Researcher: The surface this nanobody covers spans a strand, an acidic loop and a neighboring helix of a HIT domain-containing protein from Thermofilaceae.

The target sequence is: MRDCVFCAIARGEEEAFIIYKDDLLIAFLDKFPVSVGHVLIAPIKHFTNIFDMPEDIIGEAFILAKRVAEAQSRGLGAQGVKILMNNNREAGQEIMHAHIHVIPYGVPRRGRLQLSRDEGEEVARILREALV

The starting binder is: EVQLVESGGGLVQPGGSLRLSCAASGFTFGIHVMSWVRQAPGKGLEWIGVIYYGGLTKYNPSLKSLVTISRDNSKNTLYLQMNSLRAEDTATYYCARPSIKGGIIRYDDMDIWGQGTTVTVSS

How do they meet?

Modeller: The binder's CDR2 lies across the target's Asp22 to Leu24 loop and the helix bearing Glu60, Ile63, Leu64 and Arg67. CDR3 pairs with the target strand at Lys21, and CDR1 reaches Arg67 and Val132. All structures and binding effects here are computed estimates, untested by experiment. Each variant is compared with the parent sequence, meaning the best design so far.

Researcher: Does the binder substitution Tyr52Val enhance binding?

Modeller: No, it reduces predicted binding. Tyr52 rests against target Asp22 and Leu24 and hydrogen-bonds to Asp23. The variant has no reliable placement, but valine cannot make that bond and probably reaches less of the loop.

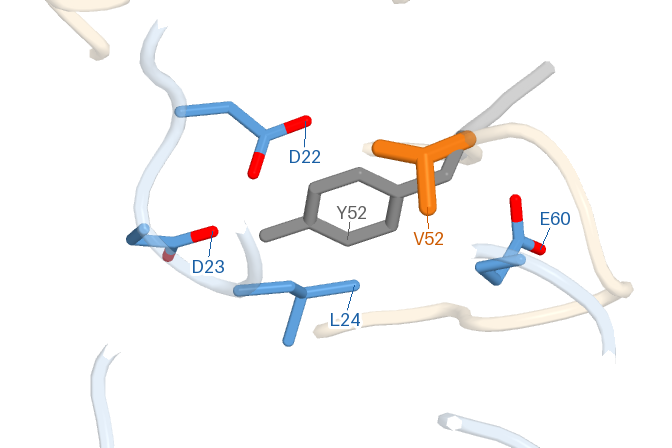
Tyr52Val overlaid on the parent pose, with the old side chain gray, the new one orange, and target Asp22, Asp23 and Leu24 blue. Only one of the repeated predictions is pictured each time, with dashes for its possible hydrogen bonds; the text follows the consensus of the predictions, so the two can differ.

Researcher: Is Leu56Ile/Ile104Leu a gain-of-affinity pair?

Modeller: No, modeled affinity falls. Binder Leu56 nestles against target Leu24, Asp56 and Glu60, while binder Ile104 touches target Lys21. The new contacts are uncertain. Both substitutions keep hydrophobicity but move a branch, so shape may matter at either site.

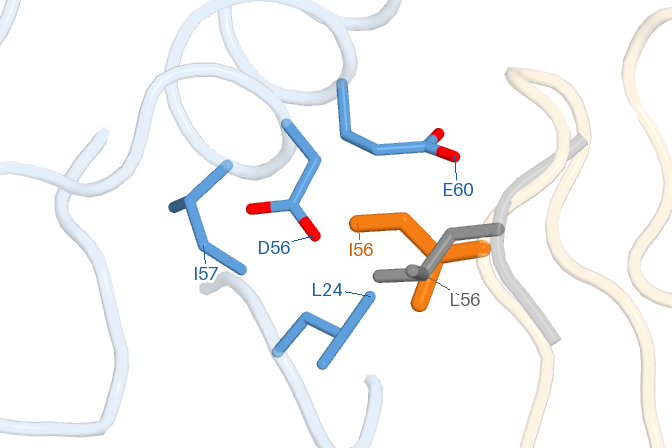
Leu56Ile beside target Leu24, Asp56, Ile57 and Glu60.

Researcher: Does Tyr107Asn render the binder less effective?

Modeller: Yes, it is predicted to be less effective. Tyr107 lies against target Asp23 and hydrogen-bonds to both its side chain and backbone. Asparagine is polar too but may be too short to do the same, though its position is unresolved.

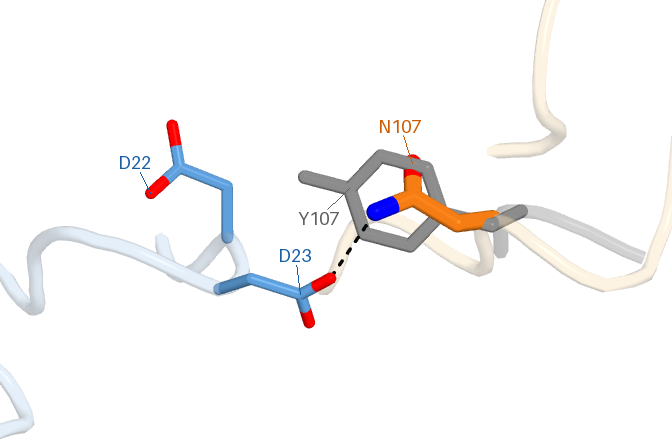
Tyr107Asn beside target Asp22 and Asp23.

Researcher: Does the Val33Ala/Tyr52Phe variant enhance binding?

Modeller: No, computed binding weakens, and no dependable arrangement emerges. Binder Val33 only grazes target Tyr20 and Asp22. Phenylalanine keeps the ring at 52 but lacks the hydroxyl for bonding to target Asp23. That is a plausible cost, although the alanine may contribute.

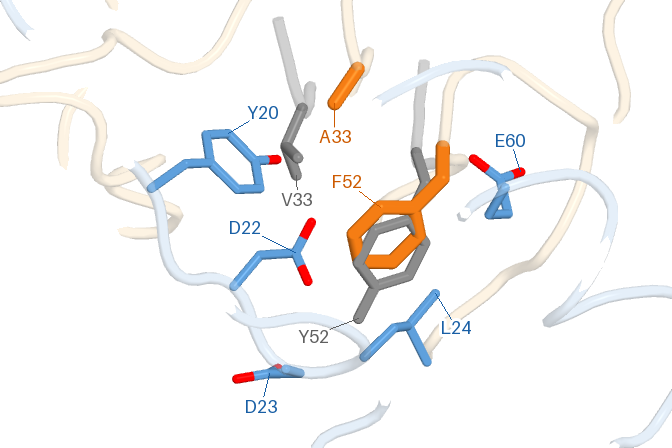
Val33Ala/Tyr52Phe near target Tyr20, Asp22, Asp23 and Leu24.

Researcher: Does Ile31Leu/Tyr52Pro bring a gain in affinity?

Modeller: No, predicted affinity drops. Binder Ile31 touches target Arg67 and Val132, and its backbone hydrogen-bonds to that arginine. Leucine reshapes this side chain, while proline removes Tyr52's ring and hydroxyl and constrains the backbone. The resulting fit is unclear, and either change could be responsible.

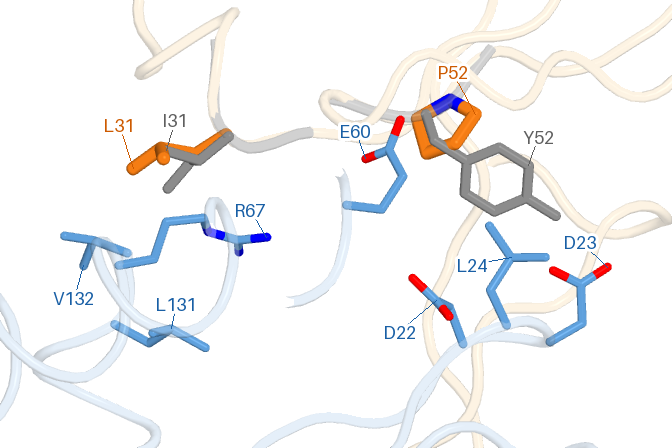
Ile31Leu/Tyr52Pro overlaid on the parent pose near target Asp23, Leu24, Arg67 and Val132.

Researcher: Does Ile31Asn make the binder less effective?

Modeller: Yes, weaker binding is expected. Asparagine's contacts cannot be assigned, but a polar amide presumably suits target Val132 and the hydrocarbon stretch of Arg67 less well than isoleucine does.

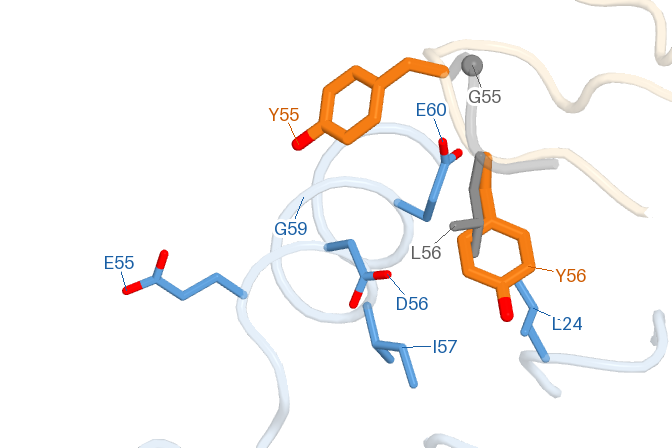
Gly55Tyr/Leu56Tyr near target Leu24, Asp56 and Glu60.

Researcher: Taking Gly55Tyr/Leu56Tyr, which precedes Ile31Asn in the series, does that variant enhance binding?

Modeller: No, it reduces modeled binding. Both original residues hydrogen-bond to target Glu60 through their backbones. No trustworthy pose results, but two bulky rings may crowd this turn or spoil the fit that leucine provides.

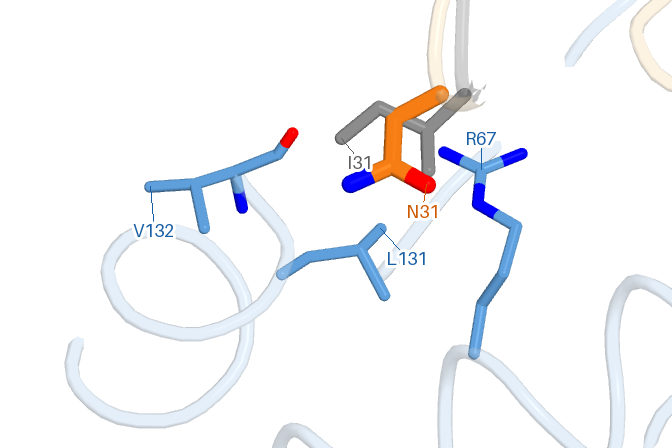
Ile31Asn overlaid on the parent pose near target Arg67, Leu131 and Val132.

Researcher: Is Gly54Ser a gain-of-affinity substitution?

Modeller: No, it lowers predicted affinity. Gly54 also offers its backbone to target Glu60. Serine's placement is uncertain, but the turn may need glycine's small size or its freedom to adopt unusual backbone angles.

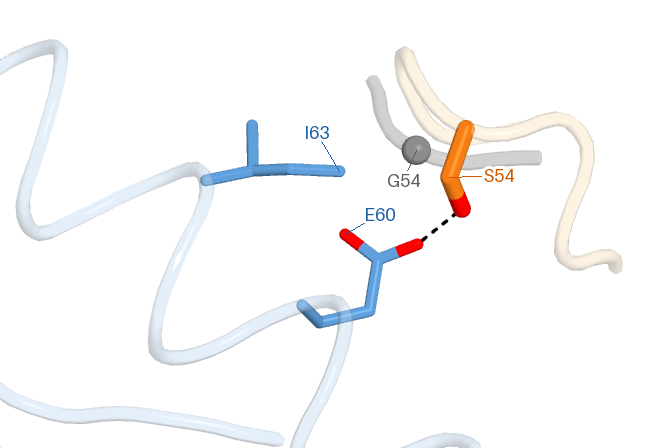
Gly54Ser beside target Glu60 and Ile63.

Researcher: Does Gly54Asp render the binder less effective?

Modeller: Yes, less effective in the predictions, again without a settled pose. Any side chain here may disturb the backbone bond to target Glu60, and aspartate could add charge repulsion.

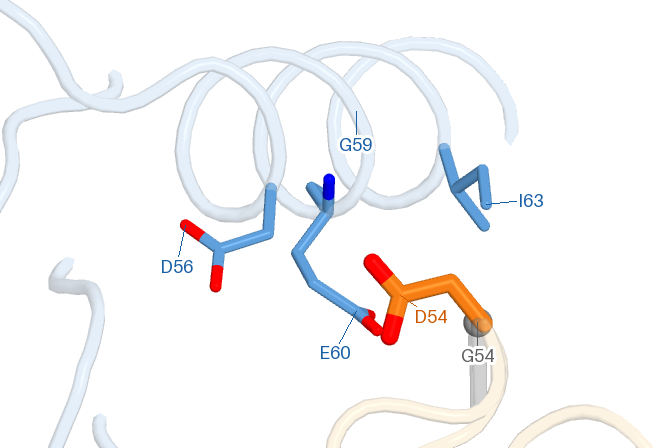
Gly54Asp overlaid on the parent pose near target Asp56, Glu60 and Ile63.

Researcher: Does Tyr53Val/Lys58Tyr enhance binding?

Modeller: No, expected binding declines. Binder Tyr53 sits among target Tyr20, Ile63, Leu64 and Arg67, and binder Lys58 forms a salt bridge with target Asp23. The new geometry is unresolved. Losing the ring at 53, the charge at 58, or both could explain the result.

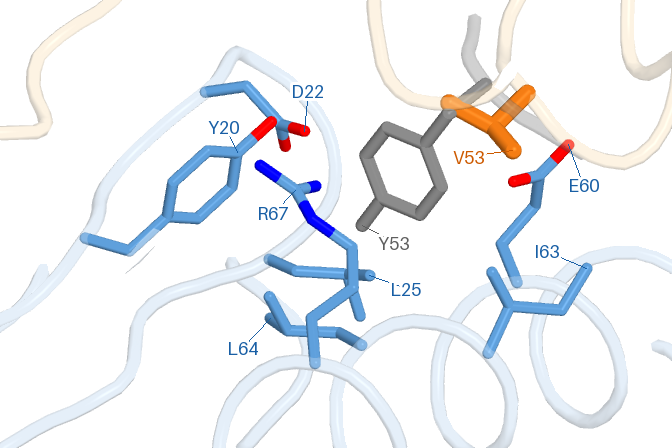
Tyr53Val among target Tyr20, Ile63, Leu64 and Arg67.

Researcher: Is Tyr53Phe a gain-of-affinity substitution?

Modeller: Yes, predicted affinity improves greatly, and this becomes the parent sequence. Phenylalanine keeps the contacts with target Tyr20, Ile63 and Leu64. It no longer touches target Arg67, which also loses its bond to the backbone of binder Ile31. The likely explanation is that this largely nonpolar patch welcomes a ring but penalizes burying a hydroxyl.

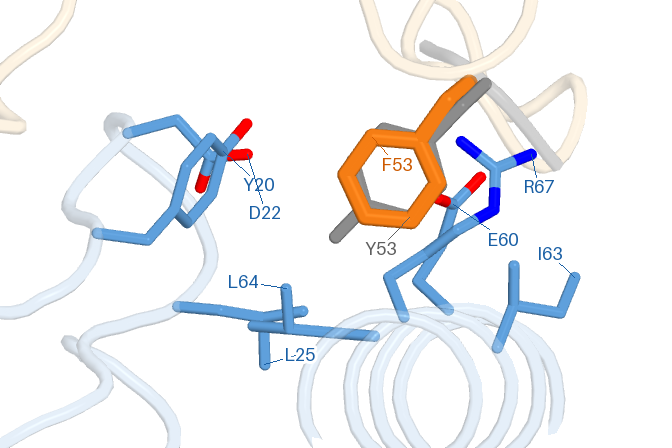
Tyr53Phe among target Tyr20, Ile63, Leu64 and Arg67.

Researcher: Does Ile104Asp leave the binder less effective?

Modeller: Yes, it is computed to be far less effective. In the current parent sequence, Ile104 leans on target Ile18 and Lys21. The variant cannot be placed reliably, but the result suggests that nonpolar contact matters more here than offering the lysine an opposite charge.

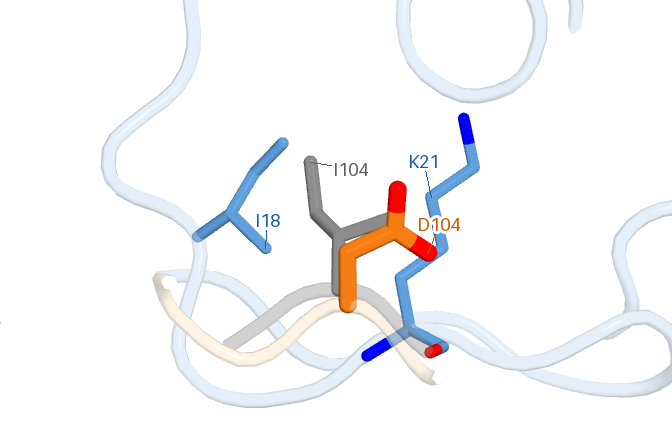
Ile104Asp beside target Ile18 and Lys21.

Researcher: Does the Gly102Asp/Ile105Val variant enhance binding?

Modeller: Yes, it enhances predicted binding, and both substitutions join the parent sequence. Like glycine, Asp102 only brushes target Ile18 and Arg128. Val105 retains isoleucine's packing against target Tyr20 and Asp22 and its backbone pairing with Lys21. These unchanged contacts do not explain the gain, and neither substitution can be credited alone.

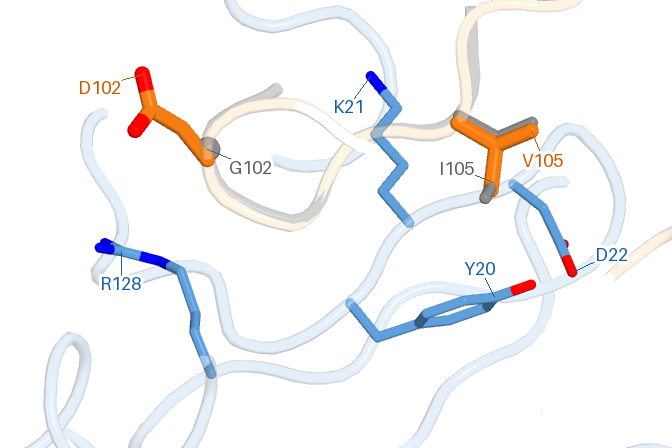
Gly102Asp/Ile105Val near target Tyr20, Lys21, Asp22 and Arg128.

Researcher: Does Thr28Val/Tyr52Met raise affinity?

Modeller: No, modeled affinity decreases. Binder Val28 reaches target Val132, where threonine has no steady contact. Met52, however, keeps only target Leu24, giving up Asp22 and Asp23, and binder Tyr107 also loses a hydrogen bond to Asp23. The losses at the acidic loop probably outweigh the added contact.

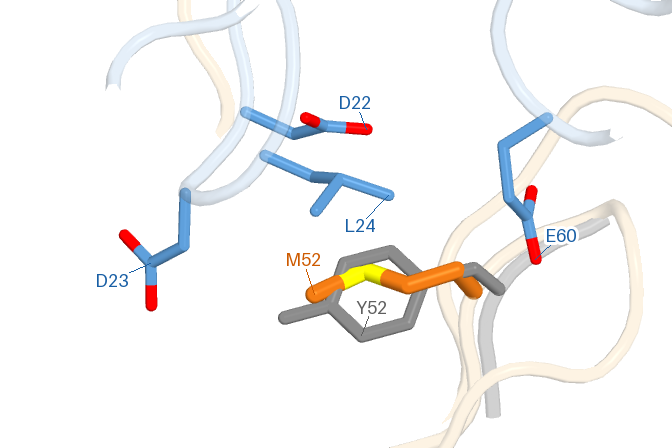
Tyr52Met beside target Asp22, Asp23 and Leu24.

Researcher: Does Gly103Tyr render the binder less effective?

Modeller: Yes, it is predicted to bind less well. Tyrosine preserves glycine's backbone bond to target Lys21 and adds packing against Ile18, Ile19 and Arg128. The contacts therefore do not account for the decline, though strain in the binder loop is possible.

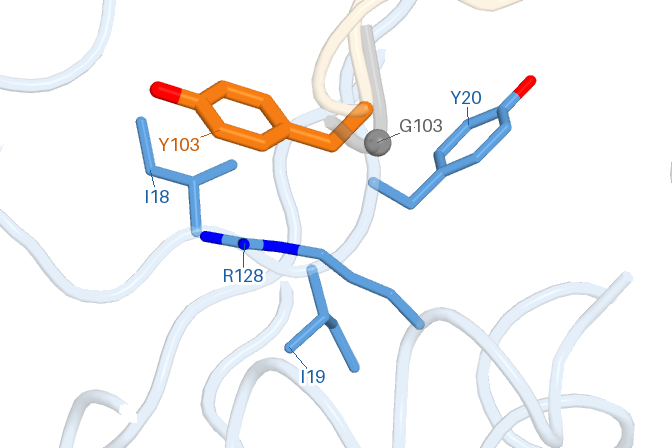
Gly103Tyr near target Ile18, Ile19, Tyr20 and Arg128.

Researcher: Which design ranks highest overall?

Modeller: The Tyr53Phe/Gly102Asp/Ile105Val variant ranks far above the start, with moderate confidence in its predicted interface.

Its sequence is: EVQLVESGGGLVQPGGSLRLSCAASGFTFGIHVMSWVRQAPGKGLEWIGVIYFGGLTKYNPSLKSLVTISRDNSKNTLYLQMNSLRAEDTATYYCARPSIKDGIVRYDDMDIWGQGTTVTVSS

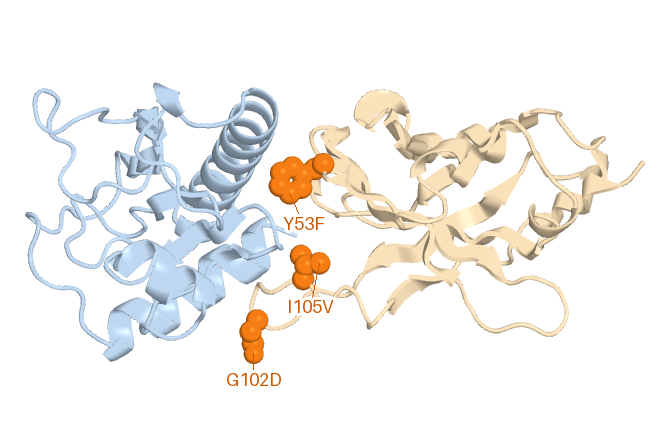
The final complex, with the target pale blue, the binder pale orange, and the Tyr53Phe/Gly102Asp/Ile105Val side chains as orange spheres.

Researcher: What does this target want from a binder?

Modeller: The predictions favor phenylalanine at binder position 53, against target Tyr20, Ile63 and Leu64. Around target Asp23, they favor hydrogen-bonding tyrosines at binder positions 52 and 107, alongside the positive Lys58. The binder's Gly54, Gly55 and Leu56 should keep presenting their backbones to target Glu60. Along the target strand, binder Gly103 and Val105 pair with Lys21 and flank a hydrophobic Ile104, with Asp102 and Val105 supported only as a pair.

They disfavor replacing either tyrosine, adding side chains at 54 or 103, and putting asparagine at 31 or aspartate at 104, where isoleucine supplies nonpolar contact.